# Minibinder mutations at a protein interface

The target is an integron-associated effector binding protein domain-containing protein from Pasteurellaceae.

Target sequence: MALTLYPIVQQRLNNKIAHEIIPALWQNTLKQLPQDQDCYGIYFNYAGDHQADYDFAIASSAVLKTDFPTIDIEDLNVYEVFRCKTDEIYQTWQLIWKKEQQGLLKRAYSVDFEKYYPDGLVEIYIAVVPHC

Starting binder sequence: SFSGLSPRELQKAMIFLIILNAVLADLDADVLERYVDEILETEKIRRLMIRVLQRQIREKEGSGDPALERALARLREILARLQQ

In silico complex, binder last:
Amino acid sequence: MALTLYPIVQQRLNNKIAHEIIPALWQNTLKQLPQDQDCYGIYFNYAGDHQADYDFAIASSAVLKTDFPTIDIEDLNVYEVFRCKTDEIYQTWQLIWKKEQQGLLKRAYSVDFEKYYPDGLVEIYIAVVPHC
Amino acid sequence: SFSGLSPRELQKAMIFLIILNAVLADLDADVLERYVDEILETEKIRRLMIRVLQRQIREKEGSGDPALERALARLREILARLQQ
């Protein structure tokens, strides 16, 4: 099952600066997204693990003419999905990092994303390494 | 639940929650204080912000982490302002 995402904004970040930059990106971008559709926060082009630099994008699944290349997810079946409410996103990332540290989650570090629903549900999609 | 919010109010709710997550990640409430007036457009948004802040403070207080307790103290100040 594939998914194509259309970035409206994209920026190189790391977790040391993300707390100031990501809120501003959302604040400045939301009115450009379709209001009645899901929107996405996307983490990709990792330089290493989650502690290194990465690209962050805000995107829609609706076809949009943007200045950025599409981000294509070829197979949603190689993702582990974590469901939470919007005010639980950081807490859920802490769980993901803990599971990874414990060897309970084998992350691929390809493309990870947060899918935001209009009703306040969030799904965090983590790309995993398939078992052979 | 975001029942009864207009599309504009849903956008404000989403921005508020994203900012609050950033505050909780870095333990720096200045980010929320910077945006609170722009977010606070309607009485429904005010009530949402109050409800969410009360829950987050209740769930996290008593942790023993000094940085978190300082961030919570700042969130209590914002909450008190919203309740005036």
């Amino acid at each position: 099952m594939a998914l194509t995402l259309y970035p409206i904004v994209q920026q190189r970040l790391n977790n040391k600066i993300a707390h100031e930059i990501i809120p501003a990106l959302w604040q400045n971008t939301l009115k450009q997204l379709p209001q009645d559709q899901d929107c996405y926060g996307i983490y990709f082009n990792y330089a290493g693990d989650h502690q290194a630099d990465y690209d962050f994008a805000i995107a829609s699944s609706a076809v949009l003419k943007t200045d950025f290349p599409t981000i294509d997810i070829e197979d949603l079946n190689v993702y582990e999905v974590f469901r939470c409410k919007t005010d639980e996103i950081y807490q859920t990332w802490q769980l993901i990092w803990k599971k990874e540290q414990q060897g309970l989650l084998k992350r691929a570090y390809s493309v990870d994303f947060e899918k935001y629903y209009p009703d306040g549900l969030v799904e965090i999609y983590i790309a995993v390494v398939p078992h052979c | 639940s975001f029942s009864g919010l207009s599309p504009r109010e849903l956008q404000k709710a989403m921005i508020f929650l994203i900012i609050l997550n950033a505050v909780l990640a870095d333990l720096d409430a200045d980010v929320l204080e910077r945006y609170v007036d722009e977010i606070l457009e309607t009485e429904k948004i005010r009530r949402l912000m109050i409800r969410v802040l009360q829950r987050q403070i209740r769930e996290k207080e008593g942790s023993g982490d000094p940085a978190l307790e300082r961030a919570l103290a700042r969130l209590r100040e914002i909450l008190a302002r919203l309740q005036q």

All structures and binding outcomes here are computed predictions, not measurements.

1. How does the starting binder, our first reference, respond to p.Gln11Gly and p.Glu38Ala? Its Gln11 (helix 1) hydrogen-bonds to the target's Leu30 backbone and touches Gln35; its Glu38 (helix 2) hydrogen-bonds to target Gln27. Result: The mutant is a poorer predicted binder, with no reliable placement. Both side-chain hydrogen bonds become impossible, and glycine may loosen the helix.

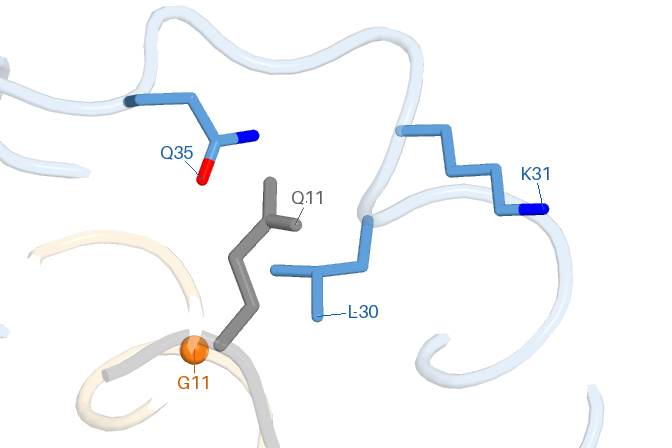
Binder p.Gln11Gly beside target Leu30, Lys31 and Gln35, with the old side chain gray, the new residue orange and the target blue. Each close-up shows one of several predicted models, with close polar atoms joined by dashes; only those that persist from model to model count as bonds in the text.

2. What follows from p.Glu38Tyr and p.Arg55Tyr? Binder Glu38 bonds to target Gln27, and binder Arg55 (helix 3) forms a salt bridge with target Asp87. Result: This is a far poorer predicted binder, and its pose is uncertain. Neutral tyrosine cannot keep the salt bridge, though either mutation could be responsible.

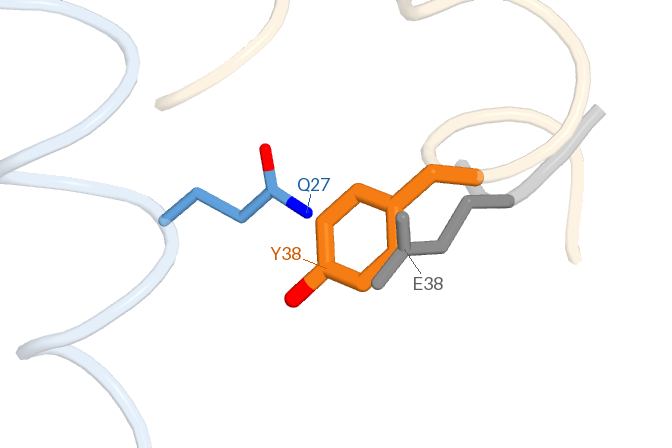
Binder p.Glu38Tyr beside target Gln27.

3. What about p.Leu10Val, p.Ala22Leu and p.Arg55Trp? In helix 1, binder Leu10 grazes target Pro118 and binder Ala22 rests against target His19 and Pro23; binder Arg55 pairs with target Asp87. Result: A poorer predicted binder emerges, without a dependable pose. Crowding at position 22 or the missing charge at 55 may contribute.

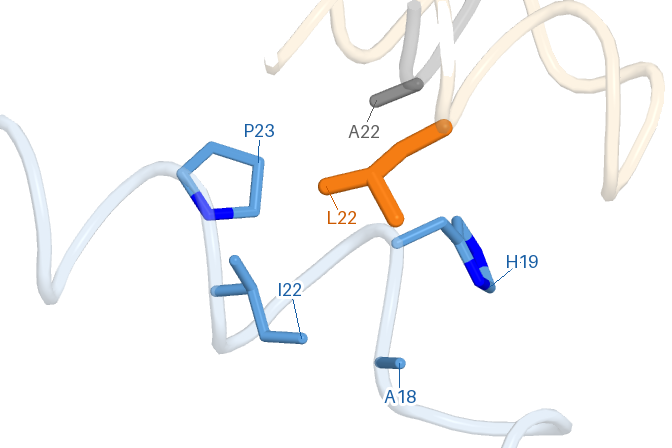
Binder p.Ala22Leu near target His19 and Pro23.

4. How do p.Leu17Tyr and p.Ile18Met fare in helix 1? The leucine contacts target Thr86 and Asp87, the isoleucine target Trp26 and Tyr116. Result: The pair gives a better predicted binder, which becomes the reference. Binder Tyr17 meets target Asp87, and binder Met18 meets target Pro23 and Trp26. The binder shifts, moving its loop residue Phe2 from target Asp119 and Gly120 to Thr86 and Asp87. The gain may reflect this reseating, and neither mutation can be credited alone.

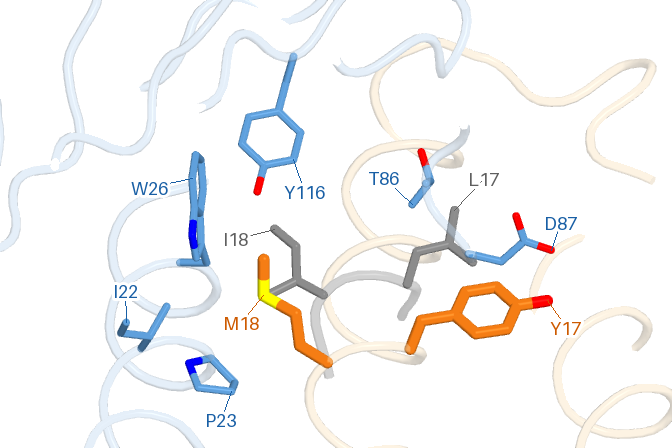
Binder p.Leu17Tyr and p.Ile18Met among target Pro23, Trp26, Thr86, Asp87 and Tyr116.

5. What happens with p.Pro7Ala and p.Asp26Ala, at opposite ends of helix 1? The proline lies against target Gln35 and Pro118; the aspartate hydrogen-bonds to target His19. Result: Together they make a much poorer predicted binder that cannot be placed with confidence. The helix may lose support at either end.

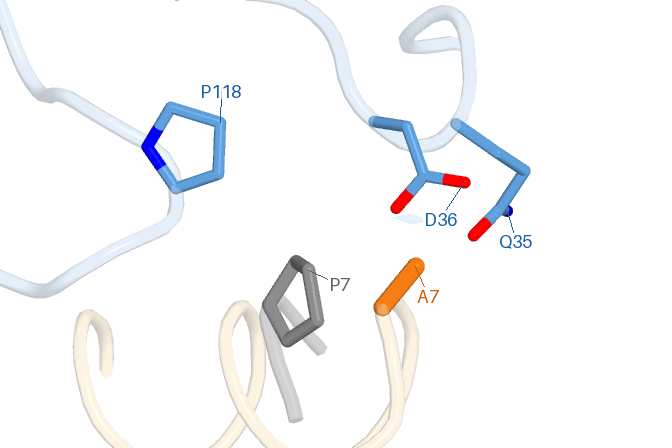
Binder p.Pro7Ala near target Gln35, Asp36 and Pro118.

6. What does p.Met14Phe do? Binder Met14, in helix 1, nestles against target Trp26, Thr86 and Tyr116. Result: This mutation alone yields a far poorer predicted binder, with no trustworthy pose. A rigid ring probably cannot fit where flexible methionine bends against the target's aromatic side chains.

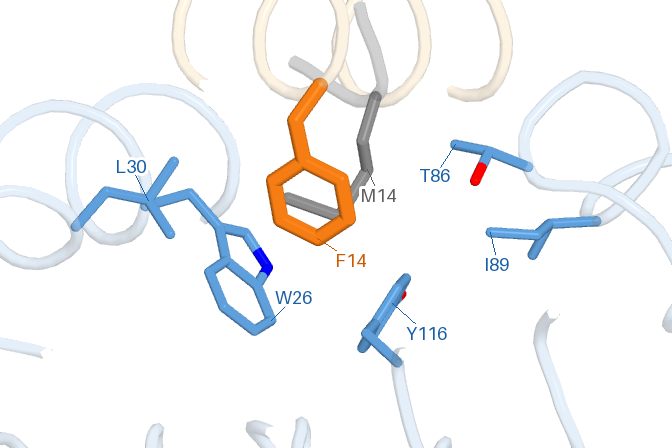
Binder p.Met14Phe among target Trp26, Leu30, Thr86 and Tyr116.

7. How does p.Asn21Tyr compare? In the reference, binder Asn21 (helix 1) leans on target Tyr90. Result: It is a poorer predicted binder. The new tyrosine keeps that contact and hydrogen-bonds to the target's Asp87 backbone, while binder Tyr35 leaves target Ala24. With other contacts also gained, these changes do not clearly explain the decline.

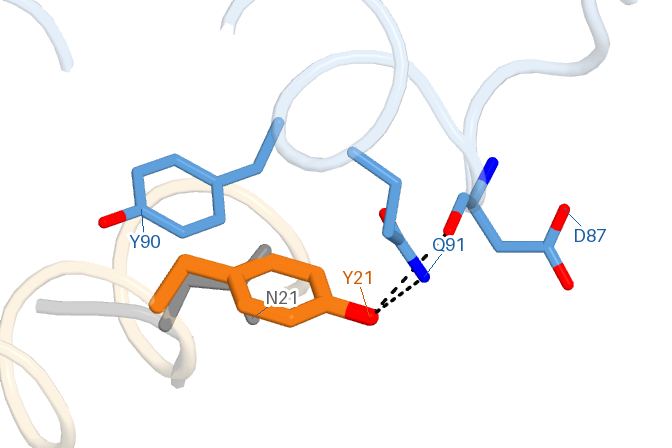
Binder p.Asn21Tyr beside target Asp87, Tyr90 and Gln91.

8. What is the effect of p.Leu10Phe? Binder Leu10 now sits against target loop residues Asp119 and Gly120. Result: The mutant is a much poorer predicted binder, its placement unresolved. The broad ring plausibly crowds this loop.

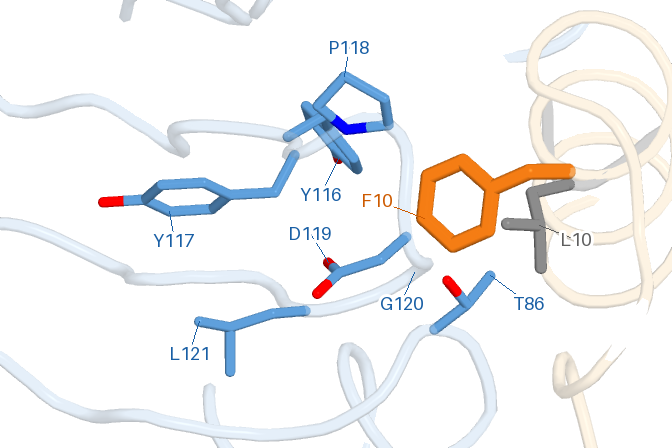
Binder p.Leu10Phe, overlaid on the reference pose, near target Pro118, Asp119 and Gly120.

9. What comes of p.Ala13Thr with p.Glu38Ala? Binder Ala13 (helix 1) just reaches target Thr86, and binder Glu38 contacts target Gln27. Result: A far poorer predicted binder results, with no settled pose. Branched threonine may suit the helix less well, or alanine may give up a useful contact at 38.

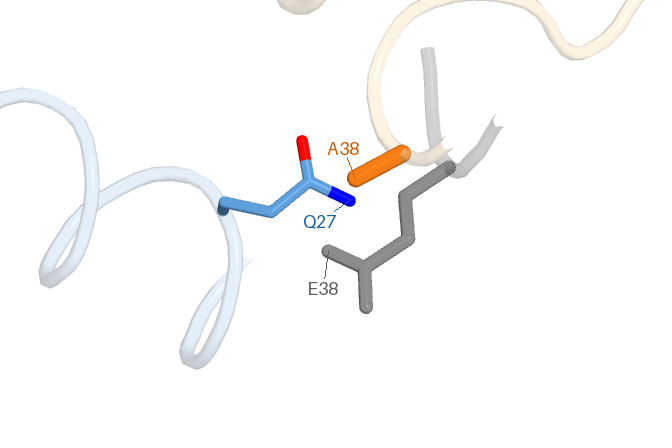
Binder p.Glu38Ala beside target Gln27.

10. How do p.Arg8Ala, p.Ala22Pro and p.Tyr35Ala act together? Binder Arg8 (helix 1) hydrogen-bonds to the target backbone at Leu30 and Leu33. The alanine touches target His19, and the tyrosine (helix 2) target Ala24 and Gln27. Result: They produce a far poorer predicted binder of uncertain orientation. Two large contacting side chains disappear, and proline may distort helix 1.

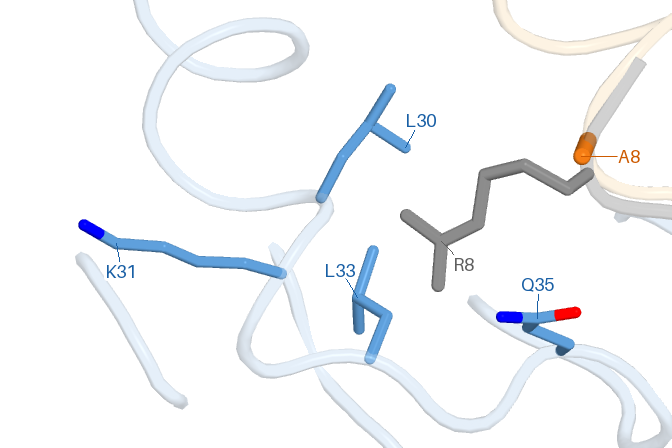
Binder p.Arg8Ala, overlaid on the reference pose, near target Leu30, Leu33 and Gln35.

11. And p.Arg8Thr by itself? Besides its bonds to the target backbone, binder Arg8 lies along target Leu30 and Gln35. Result: This too is a far poorer predicted binder, lacking a reliable pose. Threonine is probably too short to reach that backbone, and it is less favorable in a helix.

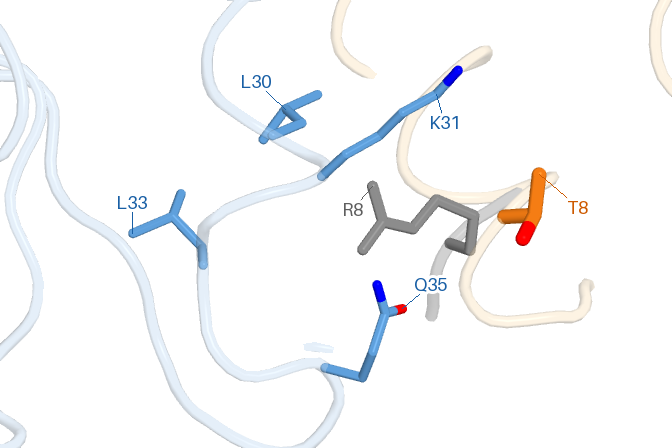
Binder p.Arg8Thr near target Leu30, Leu33 and Gln35.

12. What does p.Leu24Phe change? Binder Leu24, in helix 1, makes no consistent target contact. Result: The mutant is a better predicted binder and takes over as the reference. The phenylalanine has no lasting target partner here either, so contacts leave the gain unexplained.

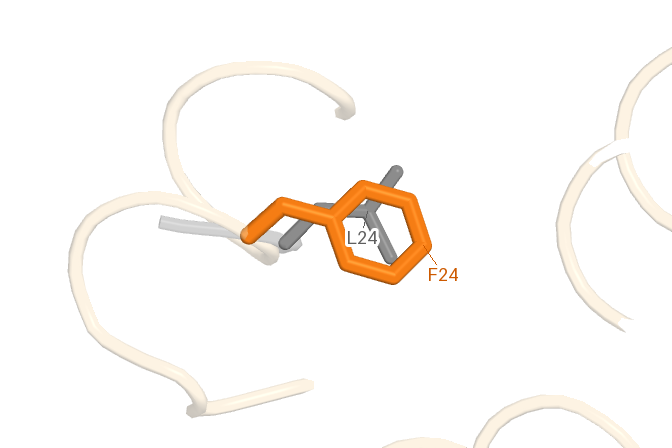
Binder p.Leu24Phe, with no target residue close enough to be drawn.

13. Where do p.Tyr17Leu, p.Ile19Ala and p.Asp26Ser lead? Along helix 1, the tyrosine contacts target Asp87, the isoleucine contacts target Pro23, and the aspartate brushes target His19. Result: They give a far better predicted binder, and all three carry forward. Binder Leu17 meets target Thr86, binder Ala19 skims target Pro23, and binder Ser26 settles against target His19. The pose shifts, returning binder Phe2 to target Asp119 and Gly120. Smaller side chains may let the helix seat more comfortably, though their separate effects are unknown.

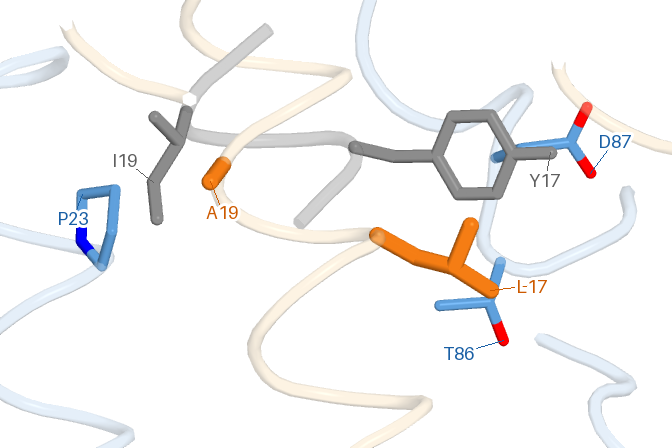
Binder p.Tyr17Leu and p.Ile19Ala near target Pro23, Thr86 and Asp87.

14. What about p.Leu10Arg with p.Met18Ile? The leucine now touches target Pro118, and the methionine target Trp26 and Tyr116. Result: This better predicted binder becomes the reference. Binder Arg10 only grazes target Asp36 and Pro118, while binder Ile18 keeps both aromatic partners and adds target Pro23. Binder Met14 also gains target Cys39. Closer hydrophobic packing may help, as may a positive charge near the target's aspartate.

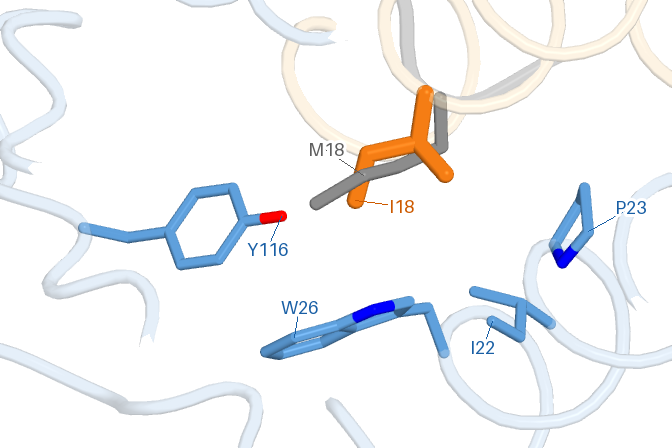
Binder p.Met18Ile among target Ile22, Pro23, Trp26 and Tyr116.

15. How do p.Ala25Trp, p.Arg55His and p.Gln56Glu fare? Binder Ala25 (helix 1) rests on target Tyr90. In helix 3, the arginine forms salt bridges with target Asp87 and Glu88, and the glutamine hydrogen-bonds to target Asp87. Result: The combination is a poorer predicted binder. Binder Trp25 adds contacts with target Asn15 and Ala18, but binder His55 scarcely reaches target Asp87, and binder Glu56 puts a like charge beside it. The electrostatic cost probably outweighs the added packing.

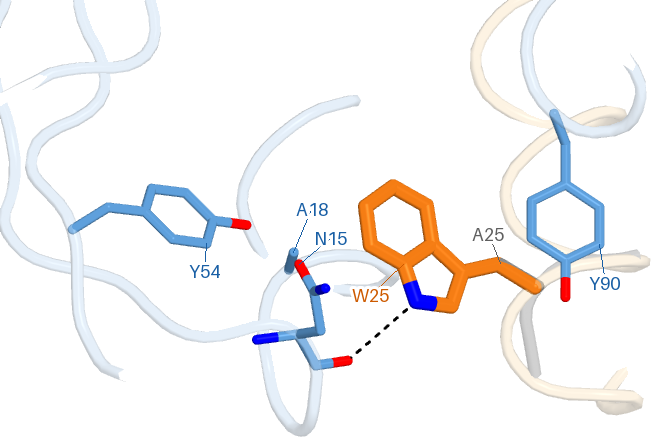
Binder p.Ala25Trp near target Asn15, Ala18 and Tyr90.

16. What does p.Gln11Arg do? Binder Gln11 touches target Leu30 and hydrogen-bonds to its backbone. Result: The mutant is about as good a predicted binder as the reference, which stays. Arginine contacts target Leu30 and Gln35 and bonds to the target's Pro34 backbone instead, apparently an even trade.

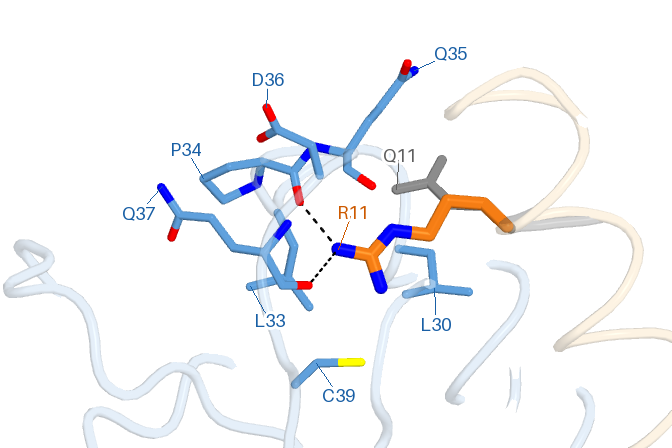
Binder p.Gln11Arg near target Leu30, Pro34 and Gln35.

The best design overall is mutant 14, a far better predicted binder than the start. It carries p.Leu10Arg, p.Ile19Ala, p.Leu24Phe and p.Asp26Ser, with positions 17 and 18 back at their starting residues.

Final sequence: SFSGLSPRERQKAMIFLIALNAVFASLDADVLERYVDEILETEKIRRLMIRVLQRQIREKEGSGDPALERALARLREILARLQQ

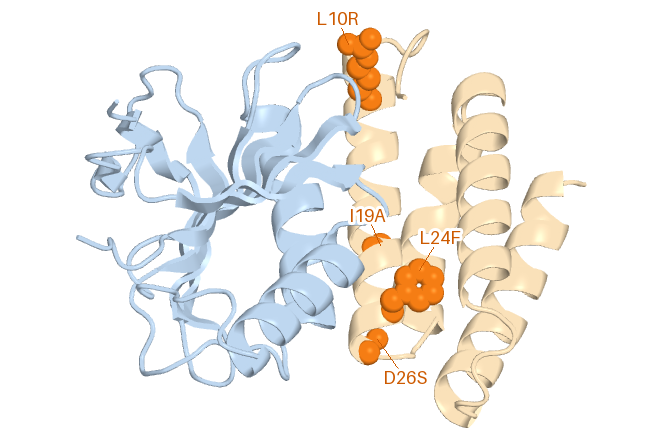
The final complex, with the target pale blue, the binder pale orange and side chains that differ from the start as orange spheres.

The predictions favor an interface carried by binder helix 1, with flexible Met14 and aliphatic Ile18 against target Trp26 and Tyr116. Binder Leu17 covers target Thr86 and Asp87, while compact, polar binder Asn21 bonds to the nearby target backbone. They also favor binder Phe24, which touches target Tyr90 in the final model, and small residues at binder positions 19, 22 and 26, although the evidence for small size comes from combined mutations.

Around this core, the predictions favor long polar binder side chains: arginine at 8, glutamine or arginine at 11, and probably Arg55 and Gln56 facing the target's acidic Asp87 loop. They argue against phenylalanine at binder positions 10 and 14, tyrosine at 21 and threonine at 8. Less certainly, they discourage replacing binder Glu38, putting glycine or proline within helix 1, and placing negative charge beside target Asp87.